# Swapping side chains on a minibinder for a carboxymuconolactone decarboxylase family protein

The target is a carboxymuconolactone decarboxylase family protein from Pseudomonadota. Its binding site is built from helices and their connecting loops, with aromatic and aliphatic side chains lying among polar and charged ones.

Target sequence: MTIAEDNWNLIKKFTNLTLEDIEKQFVQIFPDLANKIIDDIYGSAYRRKHISMKTRHLITIGIISAMGGCENQLQFQLKAALSLGITPEEIREAFIQVAVFAGNARAINSATIFHSILTEEKINND

The starting design is a minibinder of 63 residues arranged in three helices.

Starting sequence: MKLTKEDVKEFEELAEEIVRKNPGISPRVVEIMEDAIDLAANGDEDDKIYAVHAMTFTAKLFL

Folding the sequences together gives this model.
Amino acid sequence: MTIAEDNWNLIKKFTNLTLEDIEKQFVQIFPDLANKIIDDIYGSAYRRKHISMKTRHLITIGIISAMGGCENQLQFQLKAALSLGITPEEIREAFIQVAVFAGNARAINSATIFHSILTEEKINND
Amino acid sequence: MKLTKEDVKEFEELAEEIVRKNPGISPRVVEIMEDAIDLAANGDEDDKIYAVHAMTFTAKLFL
């Protein structure tokens, strides 16, 4: 029994996260970066109120999708979007923006990852 | 986003677990979790959405 299983019980009430999503203890890999990342996001950008949290998170999804090469982080943030109440239709709108302004290949990869998430979610909820 | 008093208590327990497991955690991260918990309890709907994201991502990195 690993440390991740104990943590899973605390998290699953609030999220669509899987055990796989939380077994990667990034803080053990790079503690200074883990602290910095949280401070960067919530000490500045995500605490701002000029746009809604859902709108801000859709922008994040678009940026990460357009960058490419960030598939693990994209997967997590797509799962987070669903748990925040952002609909699949709203998420697909972010992929449309990516297709037009960053390229179809990035959008295809992102939509493919999202489809896998929706399929996994449907199985787990059945 | 609807968060019950029990949900807020579970966020408090999650934060305590994160701190317990990470003695080197930055005071800034602890402050961020405390702020998120306050928003989960007392904030508007957008604040509650923020709180869920903040606690979830912090847990992903620190658990």
């Amino acid at each position: 029994m690993t440390i991740a299983e104990d943590n899973w019980n605390l998290i699953k009430k609030f999220t669509n996260l899987t055990l796989e999503d939380i077994e990667k203890q990034f803080v053990q890999i790079f503690p200074d970066l883990a602290n910095k990342i949280i401070d960067d996001i919530y000490g500045s950008a995500y605490r701002r109120k000029h746009i809604s949290m859902k709108t801000r998170h859709l922008i994040t999804i678009g940026i990460i999708s357009a960058m490419g090469g960030c598939e693990n982080q994209l997967q997590f943030q797509l799962k987070a979007a669903l748990s925040l109440g952002i609909t699949p239709e709203e998420i697909r709108e972010a992929f449309i923006q990516v297709a037009v302004f960053a390229g179809n290949a990035r959008a295809i990869n992102s939509a493919t990852i999202f489809h896998s998430i929706l399929t996994e979610e449907k199985i787990n909820n059945d | 986003m609807k968060l019950t008093k029990e949900d807020v208590k579970e966020f408090e327990e999650l934060a305590e677990e994160i701190v317990r497991k990470n003695p080197g955690i930055s005071p800034r991260v602890v402050e961020i979790m405390e702020d998120a918990i306050d928003l989960a309890a007392n904030g508007d709907e957008d604040d509650k959405i923020y709180a869920v994201h903040a606690m979830t991502f912090t847990a992903k990195l620190f658990l």

All the structures and effects described here come from computational prediction and scoring of the interface, not from measurement. Each variant is made from the best design so far, called the parent sequence, and compared with it. Swaps are always in the binder.

## S26->N/D46->H/V52->A

This variant ranks far lower than the starting design. In the parent, loop residue S26 hydrogen bonds through its backbone to target N35. On binder helix 3, D46 forms a salt bridge with target K49 and a hydrogen bond to the backbone of target M53, while V52 rests against target L84.

Histidine removes the negative charge facing that lysine, which may matter. However, the variant cannot be placed reliably on the target, and no single swap can be blamed.

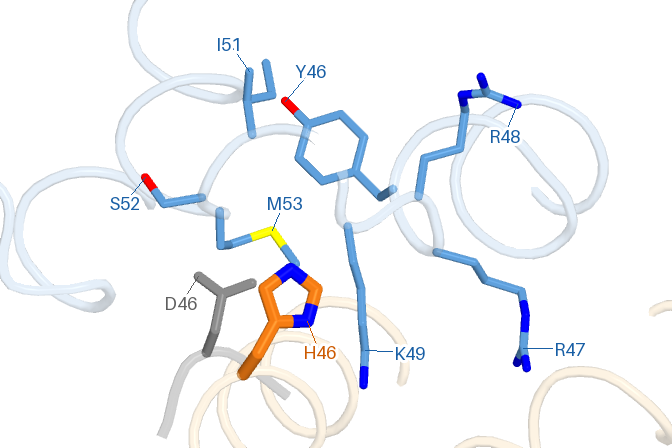
The D46->H swap near target K49, S52 and M53, with the old side chain in gray, the new one in orange and target residues in blue. Dashes in these pictures mark polar contacts in a single prediction; the description keeps to bonds found in a majority of the models.

## F57->L

Predicted binding is weaker with leucine at this helix 3 position. Binder F57 sits among target I37, I41, Y42 and F76. Leucine keeps both aromatic neighbors and picks up target I38, but no longer reaches I37 or I41. The larger, flat ring probably fills this hydrophobic pocket more completely, and it stays.

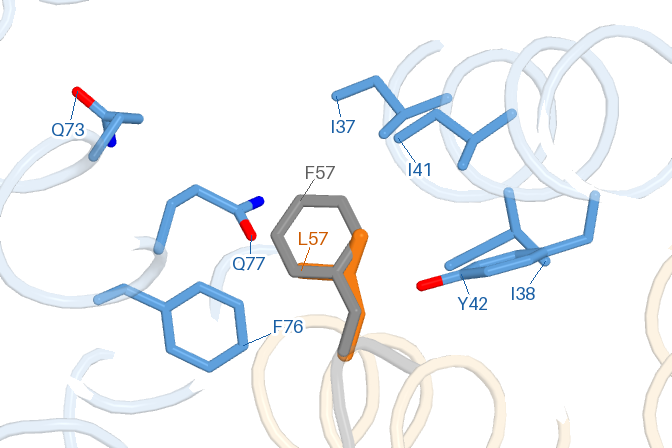
F57->L among target I37, I38, I41, Y42 and F76.

## S26->T/H53->F/F62->Y

Together these swaps are inferior by the score and are dropped. On binder helix 3, H53 both packs into the site and hydrogen bonds to target Y42 and Q77. Phenylalanine preserves the packing but loses the bonds.

Binder Y62 gains hydrogen bonding to target N35 while giving up contact with target I38, and T26 in the binder loop loses its backbone bond to that same asparagine. The missing histidine bonds are a plausible cost, though their effect is not isolated.

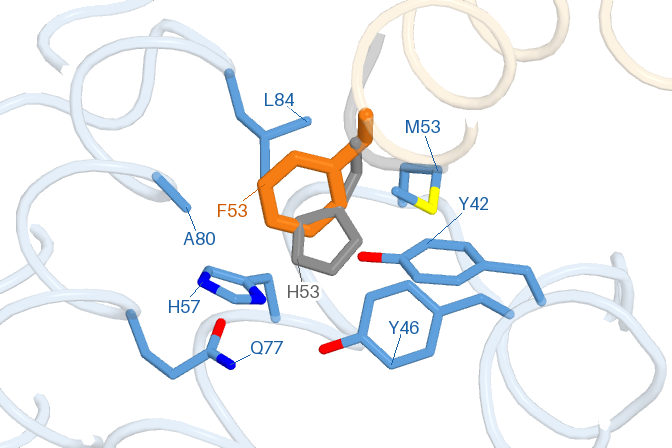
H53->F surrounded by target Y42, Y46, H57 and Q77.

## E17->D/D35->P/D46->E

The combination is computed to be highly unfavorable. In the parent, binder E17 only grazes target N7, whereas D35 and D46 pair with target R47 and K49, respectively.

Proline removes a charge and is likely to distort helix 2, since it lacks the backbone NH that a helix needs. Glutamate at 46 keeps its charge but extends its reach. No dependable bound structure emerges to test either explanation, and the parent stands.

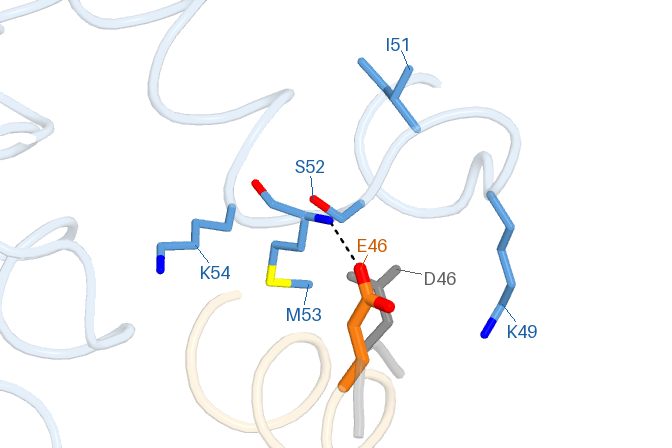
D46->E beside target K49, S52 and M53.

## V29->N

The modelled interface deteriorates with this helix 2 swap. Binder V29 lies against target N35 and I38. Asparagine retains both neighbors and adds hydrogen bonds to the side chain and backbone of N35.

Extra bonds need not pay off: a polar group must shed water to enter an interface, and valine may simply be the better partner for the target's isoleucine. Valine is retained.

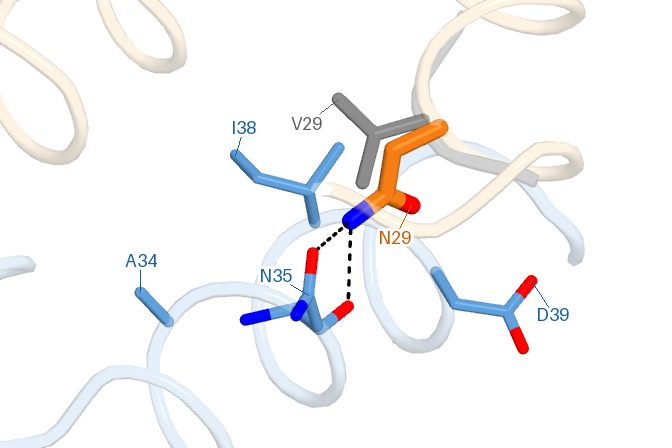
V29->N next to target N35 and I38.

## L14->Y/N22->Q/R28->L

This variant is far inferior by the score. In the parent, L14 on helix 1 contacts target L10, loop residue N22 brushes target V27, and R28 on helix 2 forms a salt bridge with target D39.

Leucine cannot maintain that charge pair, and tyrosine may crowd helix 1 against the target. Both ideas are tentative because the variant's placement is uncertain. None of the swaps is kept.

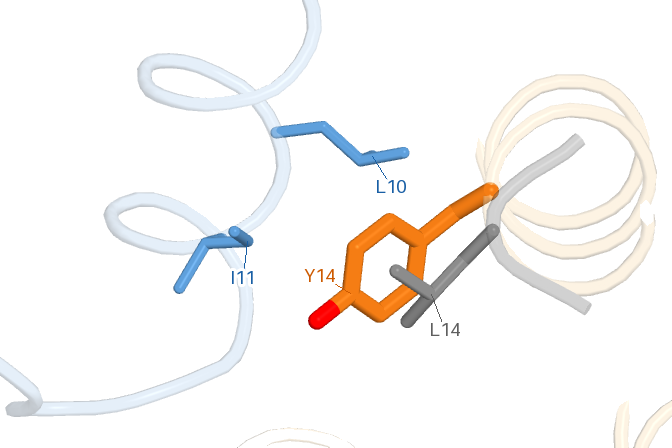
L14->Y near target L10 and I11.

## S26->W/D46->N/D47->E

Predicted binding is much weaker, so the parent is unchanged. Binder D46 and D47, at the beginning of helix 3, both pair with target K49. The swaps neutralize the first and lengthen the second, while putting a bulky tryptophan where a small serine meets target N35. Any of these could disturb the fit, but the prediction gives no trustworthy arrangement from which to read new contacts.

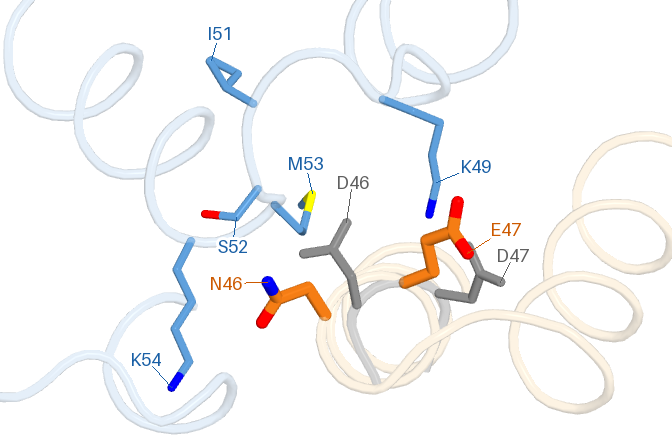
D46->N/D47->E near target K49, S52 and M53, with the variant laid onto the earlier design's pose.

## K60->I

This swap leaves the ranking essentially level. Binder K60, near the end of helix 3, leans on target F76. Isoleucine keeps that contact and adds target I11, I22 and F26. Elsewhere, binder M1 and V52 lose target L84, and binder Y50 loses target M53. The gains and losses may cancel, and the parent keeps its lysine.

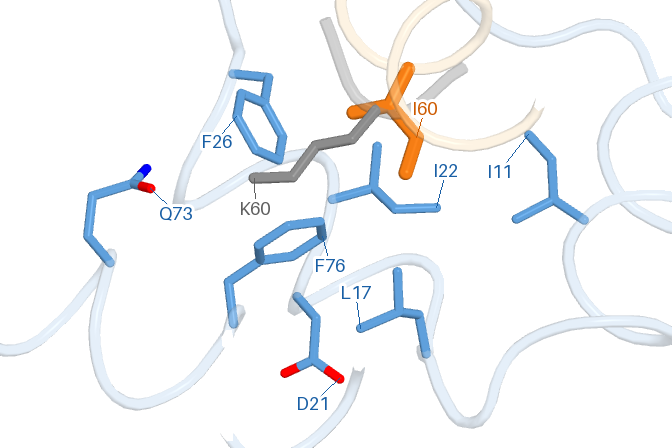
K60->I among target I11, I22, F26 and F76.

## K60->H

Histidine at the same position is superior by the score. It still lies against target F76, and it adds hydrogen bonds to target Q73 and the backbone of target D21.

Since the extra hydrophobic contact from isoleucine brings no net gain, this spot seems to reward a side chain that can pack while also satisfying nearby polar groups. H60 joins the parent sequence.

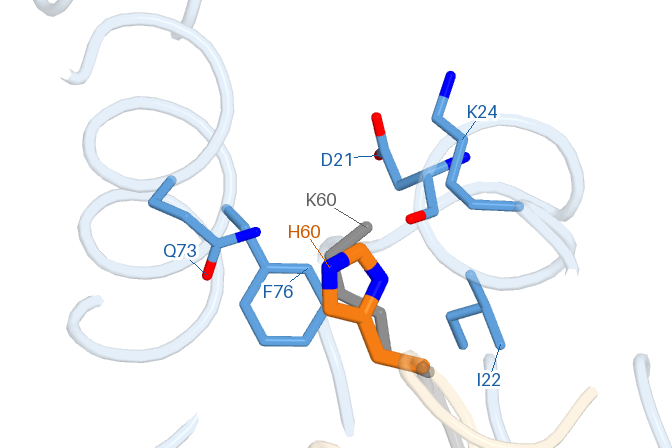
K60->H with target D21, Q73 and F76.

## V29->N alongside H60

On the updated parent, V29->N again ranks lower. As before, asparagine hydrogen bonds to target N35 and stays against target I38, and the backbone of binder G24 also gains a bond to N35. The repeat supports the inference that a nonpolar side chain suits this position, so V29 remains.

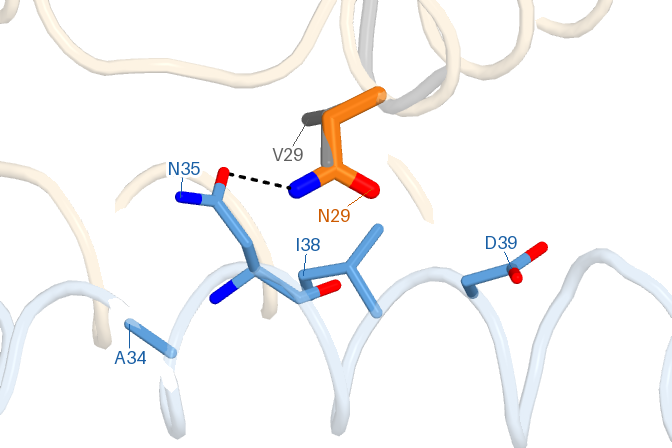
V29->N beside target A34, N35, I38 and D39.

## I49->L

The modelled interface improves with this helix 3 swap. Both isomers touch target M53, K54 and L84, so the local contacts do not explain the gain.

Farther away, binder L14 gains packing and a backbone hydrogen bond with target N7, and binder E17 reaches target I3, although V52 loses target L84. Leucine generally suits helices better than isoleucine and may let the binder settle differently. L49 is carried forward.

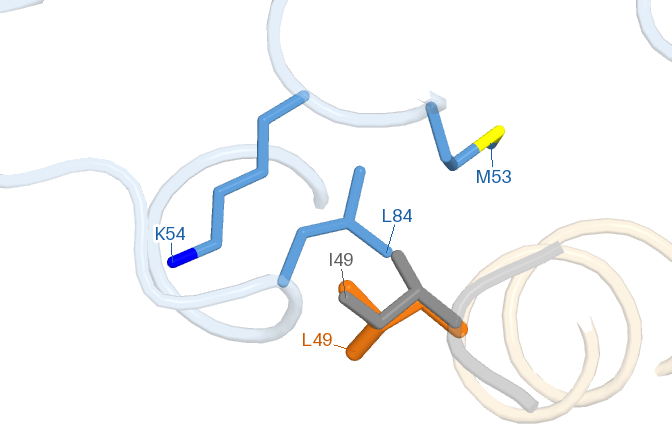
I49->L against target M53, K54 and L84.

## F11->Y/R28->P/A59->P

These swaps rank far below the parent and are discarded. Binder F11 contacts target L10, but its tyrosine replacement finds no stable partner. P28 loses the salt bridge to target D39 and scarcely reaches it, while P59 loses alanine's light contact with target I11 and I22. Prolines in helices 2 and 3 may add backbone strain to these losses.

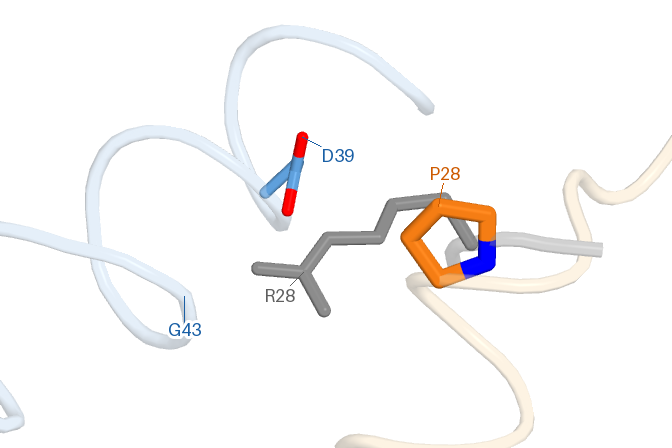
R28->P near target D39 and G43.

## Y50->V

Valine here is computed to be strongly unfavorable. From helix 3, binder Y50 spreads across target Y42, Y46, R47 and M53 and hydrogen bonds to the backbone of Y42. Valine reaches only the methionine. It appears much too short to cover this broad, partly aromatic surface, and tyrosine stays.

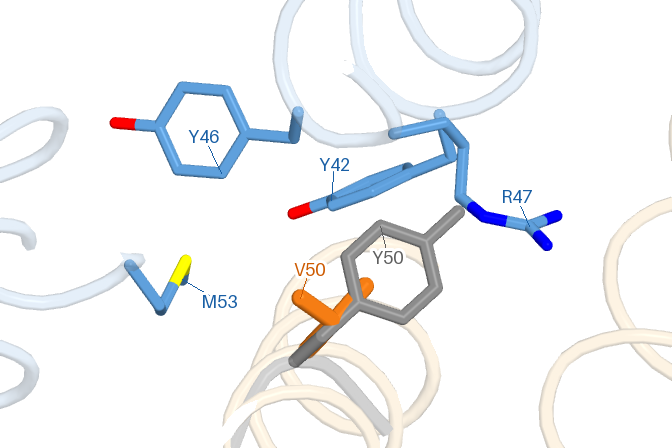
Y50->V facing target Y42, Y46, R47 and M53.

## Y50->F/A54->I/F62->Y

The modelled interface deteriorates sharply with these helix 3 swaps, and none is adopted. Binder F50 loses the hydrogen bond to the target Y42 backbone and the contact with target R47. I54 still meets target Y42, but brings more bulk than alanine. Y62 again trades contact with target I38 for hydrogen bonds to target N35.

Binder D44 also loses its salt bridge to target K49, and binder R28 comes close to the like-charged target R47. The spread of changes suggests a shifted fit that cannot be assigned to one swap.

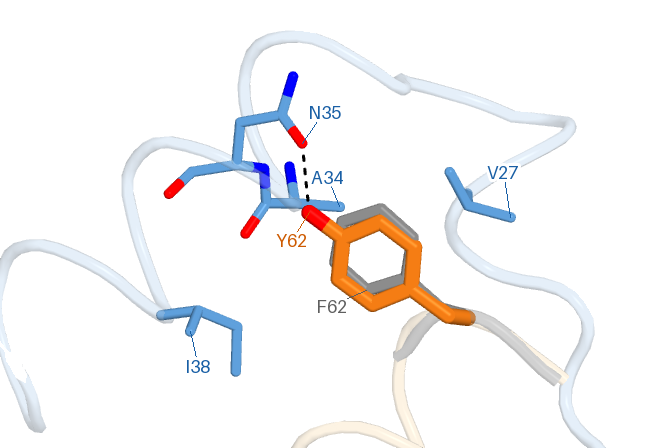
F62->Y among target V27, A34, N35 and I38.

## R28->T

With this swap alone, predicted binding is much weaker. Threonine still touches target D39 but cannot form arginine's salt bridge. Other contacts fade too, including binder L14's helix 1 neighbor E17 with target A4 and N7.

A long, positive side chain seems important here, which also fits the poor rankings of the combinations containing R28->L and R28->P. Arginine is retained.

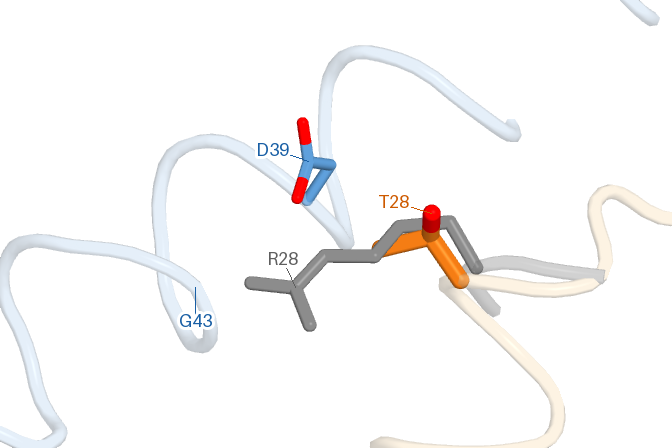
R28->T beside target D39 and G43.

## E10->Q/I32->L/L63->M

This variant ranks higher and becomes the parent sequence. On helix 1, Q10 keeps target L10 and adds contact with target D6 and a hydrogen bond to target N7. On helix 2, L32 retains target I38, D39 and Y42 and extends to G43. At the binder's C terminus, M63 reaches target I22 as well as I3.

Removing a negative charge near target D6 may help, as may the broader packing, but the credit belongs to the swaps as a set.

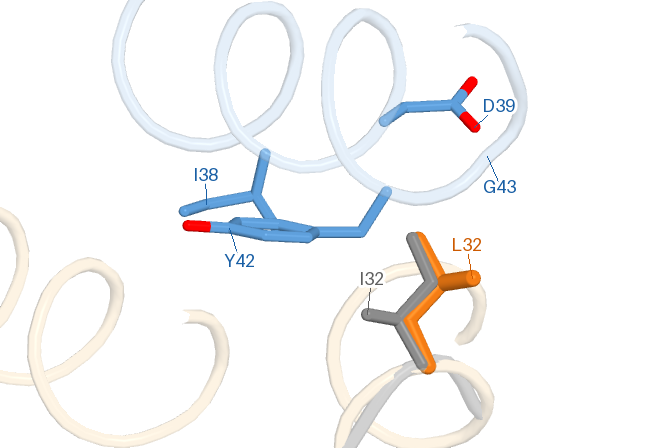
I32->L against target I38, D39, Y42 and G43.

## A59->G

Glycine at this helix 3 position is far inferior by the score. In the parent, the methyl group of binder A59 rests on target I22, whereas glycine makes no lasting contact. Binder Q10 also loses its interactions with target D6 and N7. Lost packing and a more flexible helix could both contribute, and alanine stays.

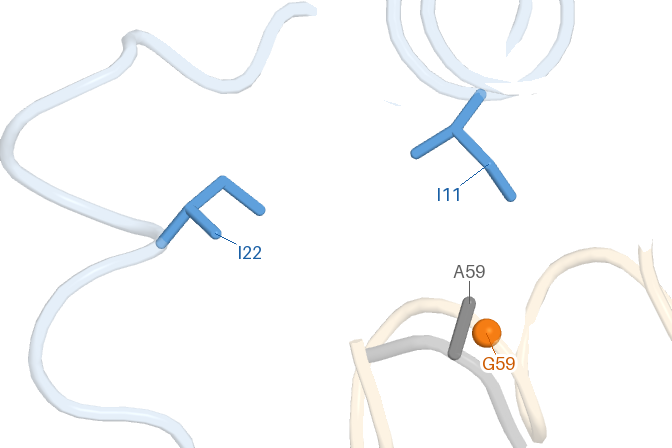
A59->G near target I11 and I22.

## The resulting design

The best design carries E10->Q/I32->L/I49->L/K60->H/L63->M. It ranks far higher than the starting design, and its interface is predicted with confidence.

Final sequence: MKLTKEDVKQFEELAEEIVRKNPGISPRVVELMEDAIDLAANGDEDDKLYAVHAMTFTAHLFM

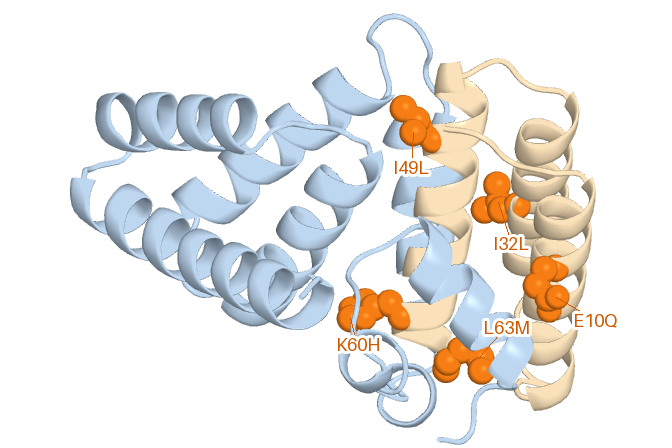
The whole final complex, with the target in pale blue, the binder in pale orange and side chains that differ from the start as orange spheres.

## What this target wants from a binder

The predictions favor a helix 3 rich in rings. Single swaps support tyrosine at binder position 50, covering target Y42, Y46 and R47, and phenylalanine at 57, reaching target I37 and I41. They also support histidine at 60, which combines packing on target F76 with hydrogen bonds. Around these, leucine is preferred to isoleucine at 49, and alanine to glycine at 59. Binder H53 and F62 are well embedded too, although they are changed only in combinations.

On helix 2, the predictions favor arginine at 28 opposite target D39 and nonpolar valine at 29 against target I38. Binder D35, D44, D46 and D47 complement target R47 and K49, though no variant isolates their value. Binder Q10, L32 and M63 are favored as a group.

The changes to avoid, by these predictions, are shrinking the aromatic side chains at 50 and 57, removing the charge at 28, and placing glycine at 59. Prolines within the helices are probably harmful as well. A new hydrogen bond is not enough by itself: it accompanies a gain at binder position 60, but the variants that add such bonds from 29 or 62 all rank lower.